# Nanobody swaps against a DUF952 domain-containing protein

The target was a DUF952 domain-containing protein from Chloroflexota.

Target sequence: MNSKPQKILHVTTSKIWNQFQSLPFYETESLKNEGFIHNCTKGQLLNVIGRHFSSHQALILLEIETAKLKSPLLMEESYPNDWYPHIYGRLNKDAITRVIPIEADSFGSFILPDNL

Starting nanobody, numbered sequentially along the chain: QVQLVESGGGLVQAGGSLRLSCAASGRTSSINTMGWFRQAQGKEREFVATILWSIGLTYYTNSVKGRFTISRDDATNTVYLQMNSLKPEDTAIYYCAAQVGTRNELSRMPSAYDYWGQGTQVTVSS

Here is the predicted structure of the unmutated complex.
């Protein structure tokens, strides 16, 4: 039986994050287009960045406490034997515990904080 | 080695505005993040807003959305909280907090902050 993780990460940009500062929720285009918000565990983070954010110099990580989510969280097999956390609905902002900027080095590799 | 001094609190009628200031002194070059928390009588200290000093990234609690603005002045090592459309439920002691060192994050948890001011009372009457 796979238990849901206590914490998950969402990768976004400062532009997108700032759009939701005055709102009680956060959402993405994927919620509209696919029906859920994409997230990852800390072990999946570099794969997500490499697949979807390789052209970015600066990103924002949202640390989410899954017990505080008001929308359903499903672990789904997005790749063979690789299960990703998907939020089926808007992300209530009070489930976000940390907002963590990360930056790429001169080679385009992101430096992750030690305390994820 | 960082001292934080709040000012700007007081008594205000509902719908009014106040601007809180927090001046940092001492080893201010080590500050990564500054923010505001508040504690109403009989309640736990709660997160209000925080700002990352390097790039100005902000994070607000839901209950203050659109009414409060955190900002910083690098020249004076001062953070501000502009509070508009104040409600009686905003009544609390407001604390300034600072996170120092190498952590590059905006946290809503009080345990993430190393230095605290003495607090300033904000009272909103109906």
């Amino acid at each position: 039986m796979n238990s849901k993780p206590q914490k998950i990460l969402h990768v976004t940009t400062s532009k997108i994050w700032n759009q939701f500062q005055s709102l009680p929720f956060y959402e993405t285009e994927s919620l509209k287009n696919e029906g859920f918000i994409h997230n990852c565990t800390k072990g999946q983070l570099l794969n997500v960045i490499g697949r979807h954010f390789s052209s970015h110099q600066a990103l924002i990580l949202l640390e989410i406490e899954t017990a505080k989510l008001k929308s359903p969280l499903l672990m789904e097999e997005s790749y063979p034997n690789d299960w990703y956390p998907h939020i089926y609905g808007r992300l209530n902002k009070d489930a976000i515990t940390r907002v963590i900027p990360i930056e790429a080095d001169s080679f385009g590799s992101f430096i992750l904080p030690d305390n994820l | 080695q960082v001292q934080l001094v709040e000012s700007g609190g007081g008594l205000v009628q509902a719908g009014g505005s106040l601007r809180l200031s927090c001046a940092a002194s001492g080893r201010t070059s080590s500050i990564n993040t500054m923010g505001w928390f508040r504690q109403a009588q009989g309640k736990e200290r709660e997160f209000v807003a925080t700002i990352l000093w390097s790039i100005g990234l902000t994070y607000y609690t839901n209950s203050v959305k659109g009414r409060f603005t955190i900002s910083r002045d690098d020249a004076t090592n001062t953070v501000y909280l502009q509070m508009n459309s104040l409600k009686p439920e905003d009544t609390a002691i407001y604390y300034c907090a600072a996170q120092v060192g190498t952590r590059n994050e905006l946290s809503r948890m009080p345990s993430a902050y190393d230095y605290w001011g003495q607090g300033t009372q904000v009272t909103v009457s109906s």

All structures and binding changes described here came from computational modelling, not from measurement.

## CDR3 and the margins of the interface

The first round put aspartate in place of both Met109 and Ser111 in the binder's CDR3, and the pair was predicted to be deleterious. Neither position touched the target steadily, before or after. Elsewhere, binder Tyr60 gained contact with target Gln21, while binder Lys65 left target Ser22. These shifts offered no clear explanation, and the starting design remained the parent, the best design so far.

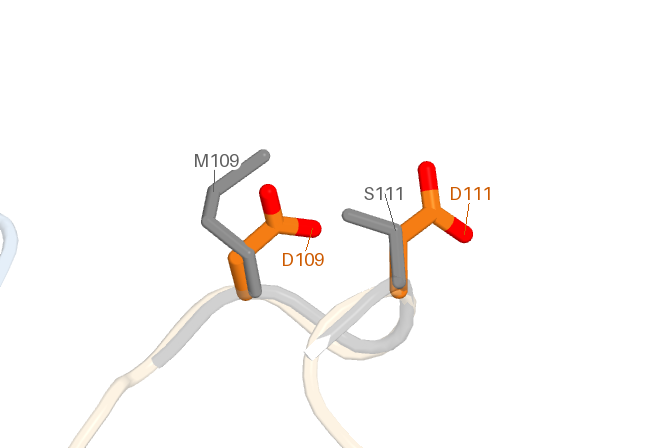
Aspartate in place of Met109 and Ser111, with old side chains gray and new ones orange; target residues, blue in these close-ups, are too distant to appear. Here and below, any dashes link polar atoms that lie close in one sampled model; the text counts only contacts that most of the models share.

With threonine in place of Ser107 in CDR3, predicted affinity decreased sharply. The serine had only grazed target Thr97 and Arg98, and the variant could not be placed reliably on the target. Its neighbors, Leu106 and Arg108, hydrogen-bonded backbone to backbone with a target strand, so a branched side chain between them may have disturbed that pairing.

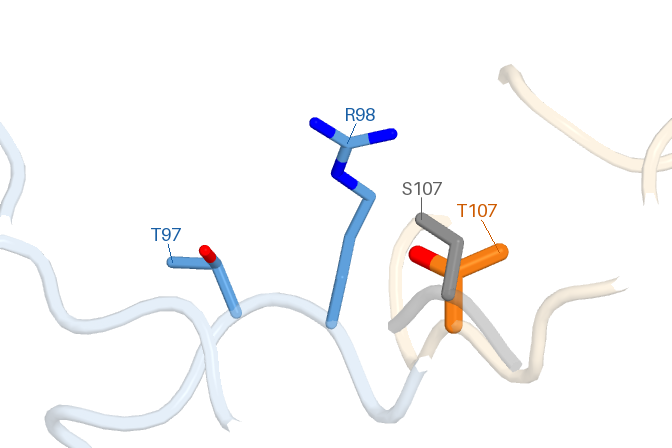
Threonine in place of Ser107, beside target Thr97 and Arg98.

Leucine in place of the binder's Gln99, also in CDR3, was predicted to be beneficial. Neither side chain made a lasting target contact. Binder Tyr59 began to pack on target Ile96, while binder Leu57 and Lys65 lost touch with target Pro101 and Ser22, respectively. The benefit was presumably indirect, perhaps through the shape of the loop. This design became the parent.

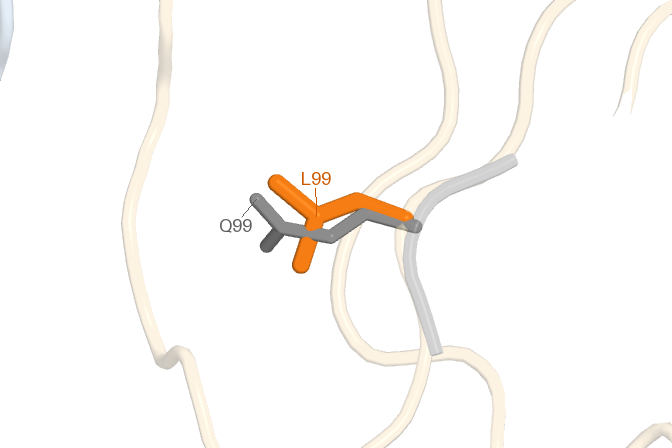
Leucine in place of Gln99, with no target residue near enough to draw.

Threonine in place of Ser107, tried on this new parent, was expected to reduce affinity. Like serine, it just brushed target Thr97 and Arg98, but binder Arg108 lost its backbone hydrogen bond to Thr97. That supported the idea that branching here strained the strand pairing, and serine stayed.

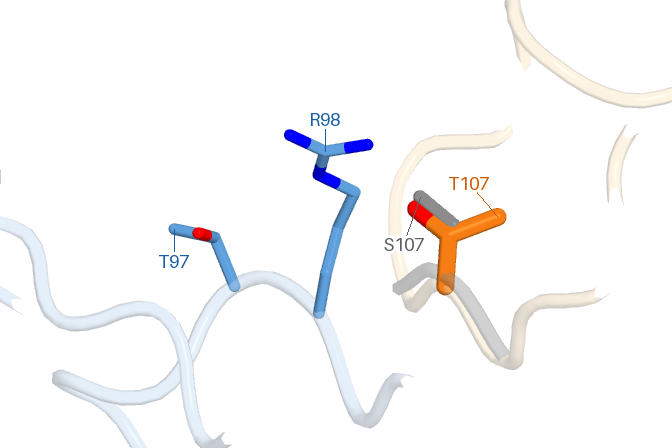
Threonine in place of Ser107, near target Thr97 and Arg98.

The calculation favored serine in place of Thr33 in CDR1. The swap removed a methyl group at a position with no steady target contact in either form, so the contacts left the gain unexplained. Ser33 joined Leu99 in the parent.

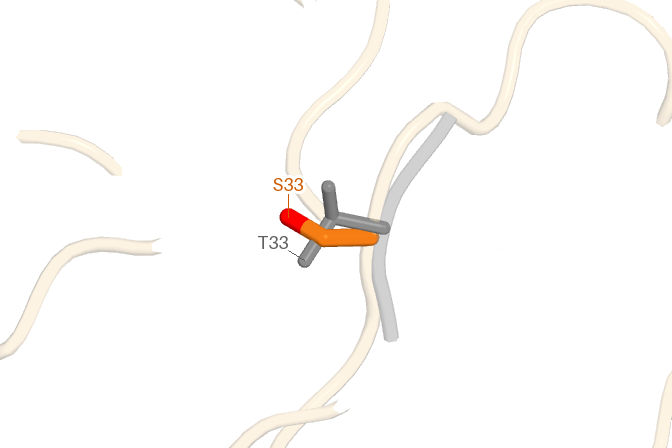
Serine in place of Thr33, with no target residue within drawing range.

Asparagine in place of Arg103 in CDR3 was predicted to be deleterious. The arginine had scarcely reached target Asn115, whereas the asparagine hydrogen-bonded to it. A new hydrogen bond need not pay, since polar groups give up bonds to water to form it. The contacts did not reveal the cost here, and Arg103 was kept.

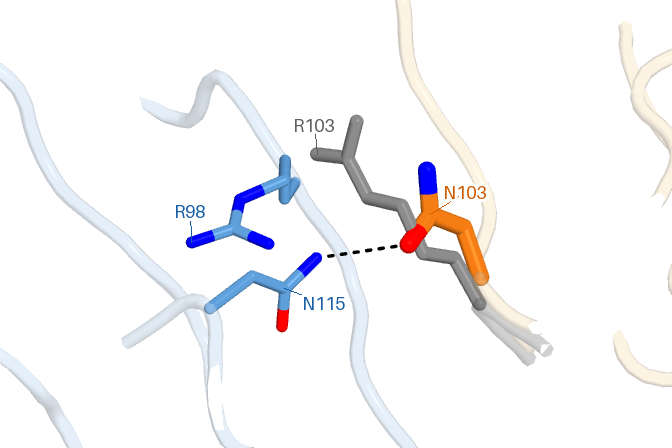
Asparagine in place of Arg103, with target Arg98 and Asn115.

## CDR2 and the surface from Trp17 to Pro101

Asparagine in place of Tyr59 in CDR2 was strongly disfavored by the calculation. The tyrosine had packed against target Trp17, Ile96 and Val99 and hydrogen-bonded to the backbone of Lys93 and Ile96. Asparagine kept only the Trp17 contact, and neighboring binder Thr58 lost its backbone hydrogen bond to target Gln21. A short polar side chain apparently could not cover this hydrophobic patch.

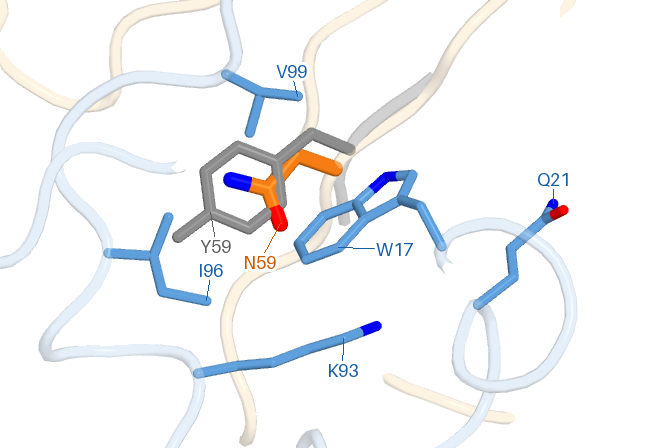
Asparagine in place of Tyr59, among target Trp17, Gln21, Lys93, Ile96 and Val99.

Predicted affinity also fell steeply with aspartate in place of Tyr59. Again only the Trp17 contact survived, now with a charge beside a nonpolar surface. Binder Arg108 traded its packing on target Asp94 for a hydrogen bond to the Lys93 backbone, and binder Lys65 met target Leu23, but these evidently did not compensate. The parent kept its tyrosine.

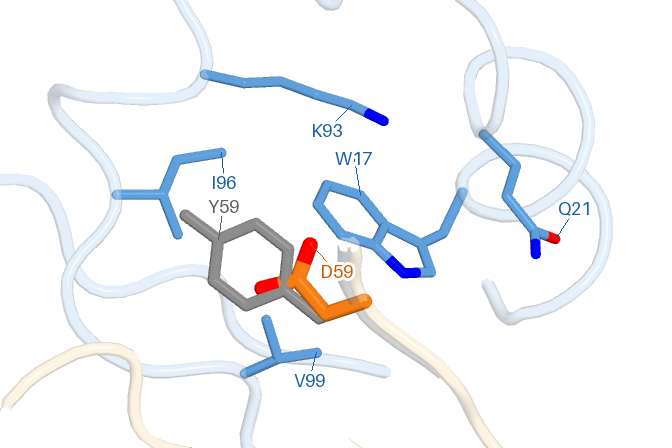
Aspartate in place of Tyr59, among target Trp17, Gln21, Lys93, Ile96 and Val99.

The next round combined phenylalanine in place of Leu57 in CDR2 with lysine in place of Arg103, and was expected to reduce affinity greatly. Leu57 had rested on target Trp17, Ile60 and Val99, while Arg103 lay at the fringe near Asn115. No dependable binding arrangement emerged. The ring may have been too bulky for the leucine's space, though the swaps were not tested separately. Both were dropped.

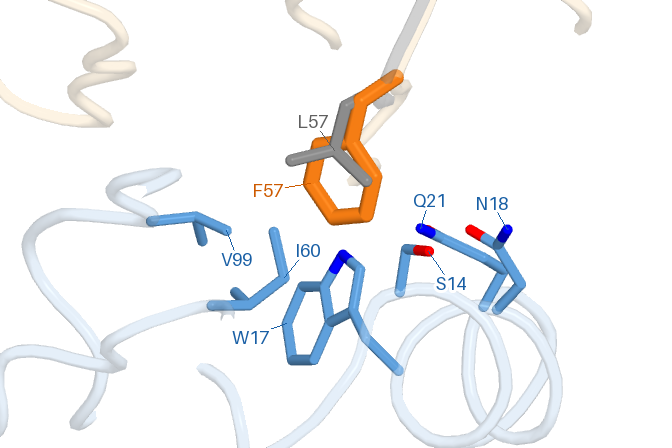
Phenylalanine in place of Leu57, overlaid on the parent's pose, with target Trp17, Ile60, Val99 and nearby residues.

Isoleucine in place of Leu52 in CDR2, together with serine in place of Asn104 in CDR3, was predicted to be highly deleterious. Leu52 had packed on target Pro101, and Asn104 had lightly touched Ile100 and Pro101. The variant's position on the target was uncertain. Both swaps reshaped the surface facing Pro101, so either could have been responsible, and neither was kept.

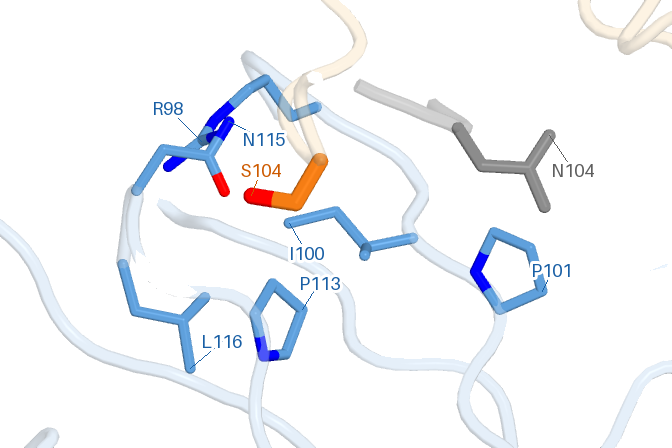
Serine in place of Asn104, overlaid on the parent's pose, near target Arg98, Ile100, Pro101 and Asn115.

## CDR3 along the target strand

The calculation heavily disfavored proline in place of Leu106. The leucine had both packed on target Val99 and paired with its backbone, and the variant gave no trustworthy model of the complex. Proline lacks an amide hydrogen and restricts the backbone, which probably made it a poor partner for a strand.

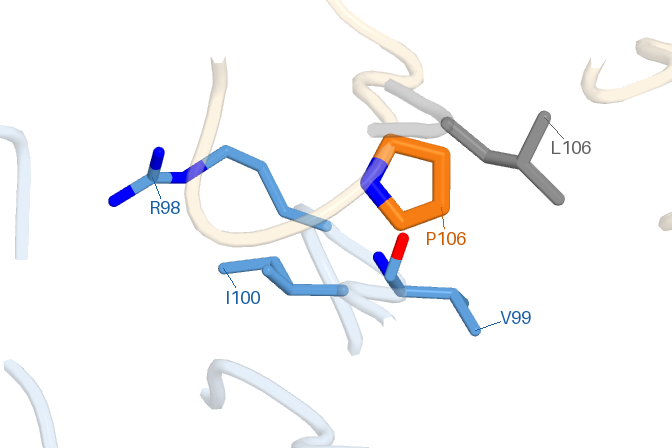
Proline in place of Leu106, overlaid on the parent's pose, beside target Arg98, Val99 and Ile100.

Serine in place of Arg108 brought a large decrease in predicted affinity. The arginine had packed on target Asp94 and Thr97 and formed a backbone hydrogen bond with Thr97, although it sat near the like charge of target Lys68. With serine, no pose could be assigned with confidence. Losing the long side chain's packing likely outweighed any relief from repulsion.

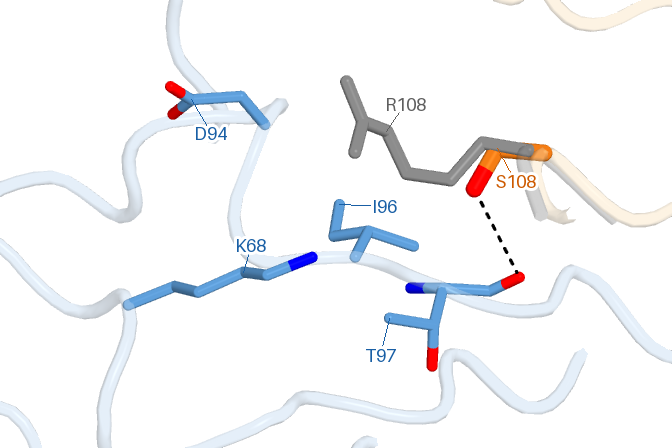
Serine in place of Arg108, with target Lys68, Asp94, Ile96 and Thr97.

Glycine in place of Arg108 was likewise expected to reduce affinity severely. It too left the docking unresolved. Glycine can still form backbone hydrogen bonds, but it offers no side chain to pack against target Asp94 and Thr97, and its flexibility may have loosened the loop. Arg108 stayed in the parent.

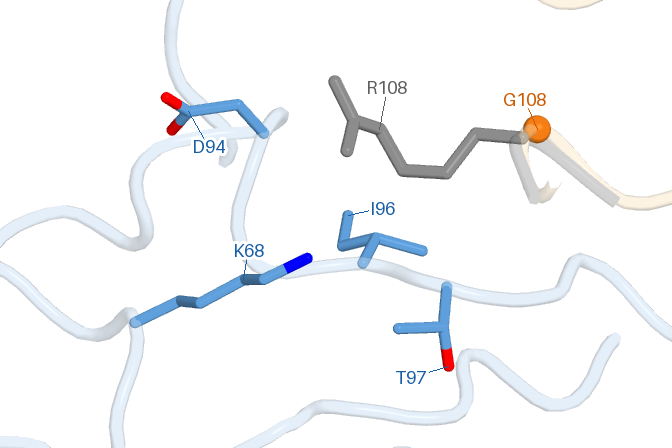
Glycine in place of Arg108, overlaid on the parent's pose, with target Lys68, Asp94, Ile96 and Thr97.

## The contacts around target Val99

Predicted affinity increased with phenylalanine in place of Tyr59 and leucine in place of Met109. Phenylalanine preserved the packing on target Trp17, Ile96 and Val99 but gave up the hydrogen bonds to the Lys93 and Ile96 backbone. Met109 had skimmed target Lys68, whereas leucine made no steady contact. Neither swap could be credited alone, but the tyrosine hydroxyl appeared dispensable in this combination. Both entered the parent.

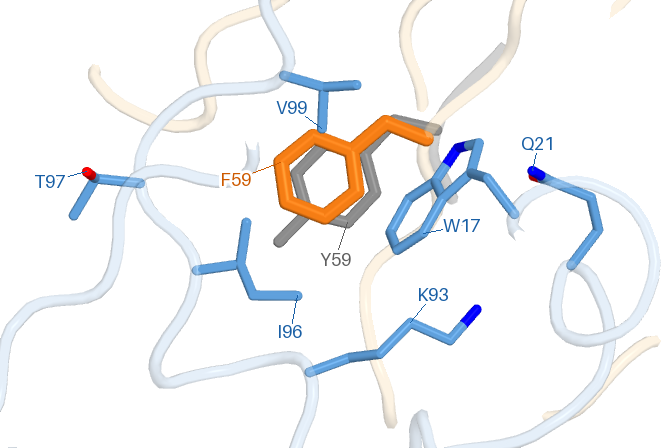
Phenylalanine in place of Tyr59, with target Trp17, Ile96, Val99 and their neighbors.

Alanine in place of Phe59 was predicted to be severely deleterious. The ring had spanned target Trp17, Ile96 and Val99, and without it the model found no convincing placement. A methyl group was presumably far too small to fill that space.

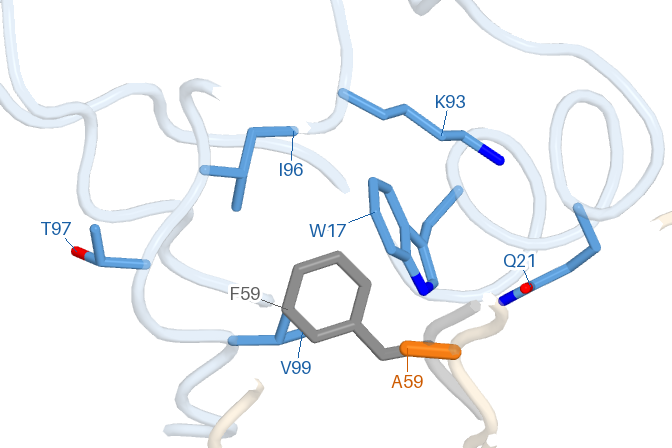
Alanine in place of Phe59, facing target Trp17, Ile96 and Val99.

Isoleucine in place of Phe59 was also strongly disfavored by the calculation. Although hydrophobic, it yielded no reliable pose to replace the ring's packing. Taken with the other swaps at this position, this suggested that the patch needed the reach and flat shape of an aromatic ring. Phe59 was retained.

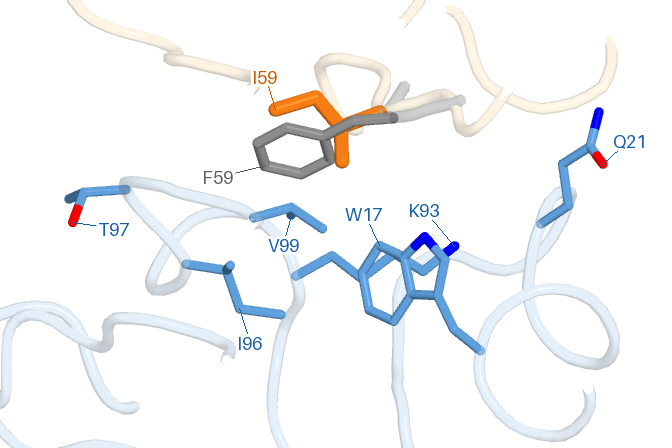
Isoleucine in place of Phe59, facing target Trp17, Ile96 and Val99.

Valine in place of Leu106 was expected to reduce affinity substantially. Yet it kept both the backbone hydrogen bonding and the packing with target Val99, and binder Asn62 and Lys65 gained a hydrogen bond and packing, respectively, at target Pro24. The contacts did not account for the loss, although the shorter side chain may have fitted less snugly. The parent kept Leu106.

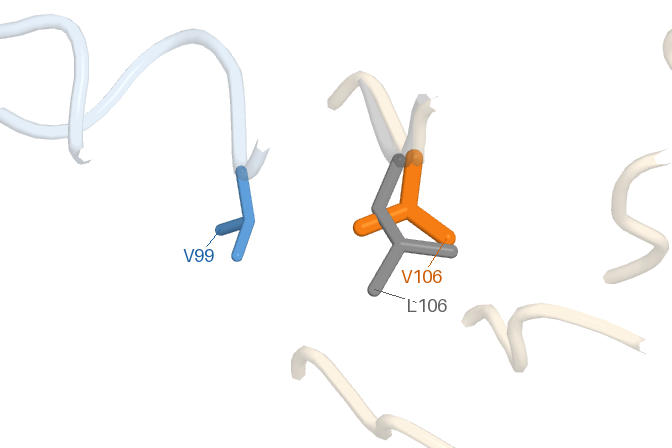
Valine in place of Leu106, beside target Val99.

## What the target wants from a binder

The best design carried Ser33, Phe59, Leu99 and Leu109. The calculation favored it by a wide margin over the starting nanobody and modelled its interface with confidence.

Final sequence: QVQLVESGGGLVQAGGSLRLSCAASGRTSSINSMGWFRQAQGKEREFVATILWSIGLTFYTNSVKGRFTISRDDATNTVYLQMNSLKPEDTAIYYCAALVGTRNELSRLPSAYDYWGQGTQVTVSS

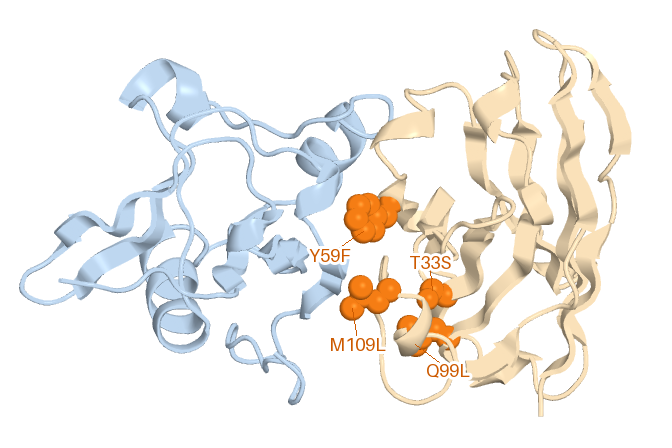
The whole final complex, with the target pale blue, the binder pale orange and side chains that differ from the start as orange spheres.

The predictions favored an aromatic ring at binder position 59, covering target Trp17, Ile96 and Val99. They also favored a CDR3 paired with the target's strand, with leucine at 106 against Val99, unbranched serine at 107, and arginine at 108 against Asp94 and Thr97.

Around this core, binder Leu57 packed on target Trp17, Ile60 and Val99, and binder Leu52 on Pro101. Both leucines were worth keeping, though each was changed only as part of a pair. Binder Thr58 hydrogen-bonded to target Trp17 and Gln21, while binder Glu105 formed a salt bridge with Arg98 and a hydrogen bond with Asn115; neither was varied. Away from direct contact, the calculation preferred serine at 33 and leucine at 99.

The predictions argued against small or non-aromatic residues at 59, proline or valine at 106, threonine at 107, serine or glycine at 108, asparagine at 103, and paired aspartates at 109 and 111. Overall, they favored preserving the aromatic packing and the strand pairing over collecting extra contacts at the rim.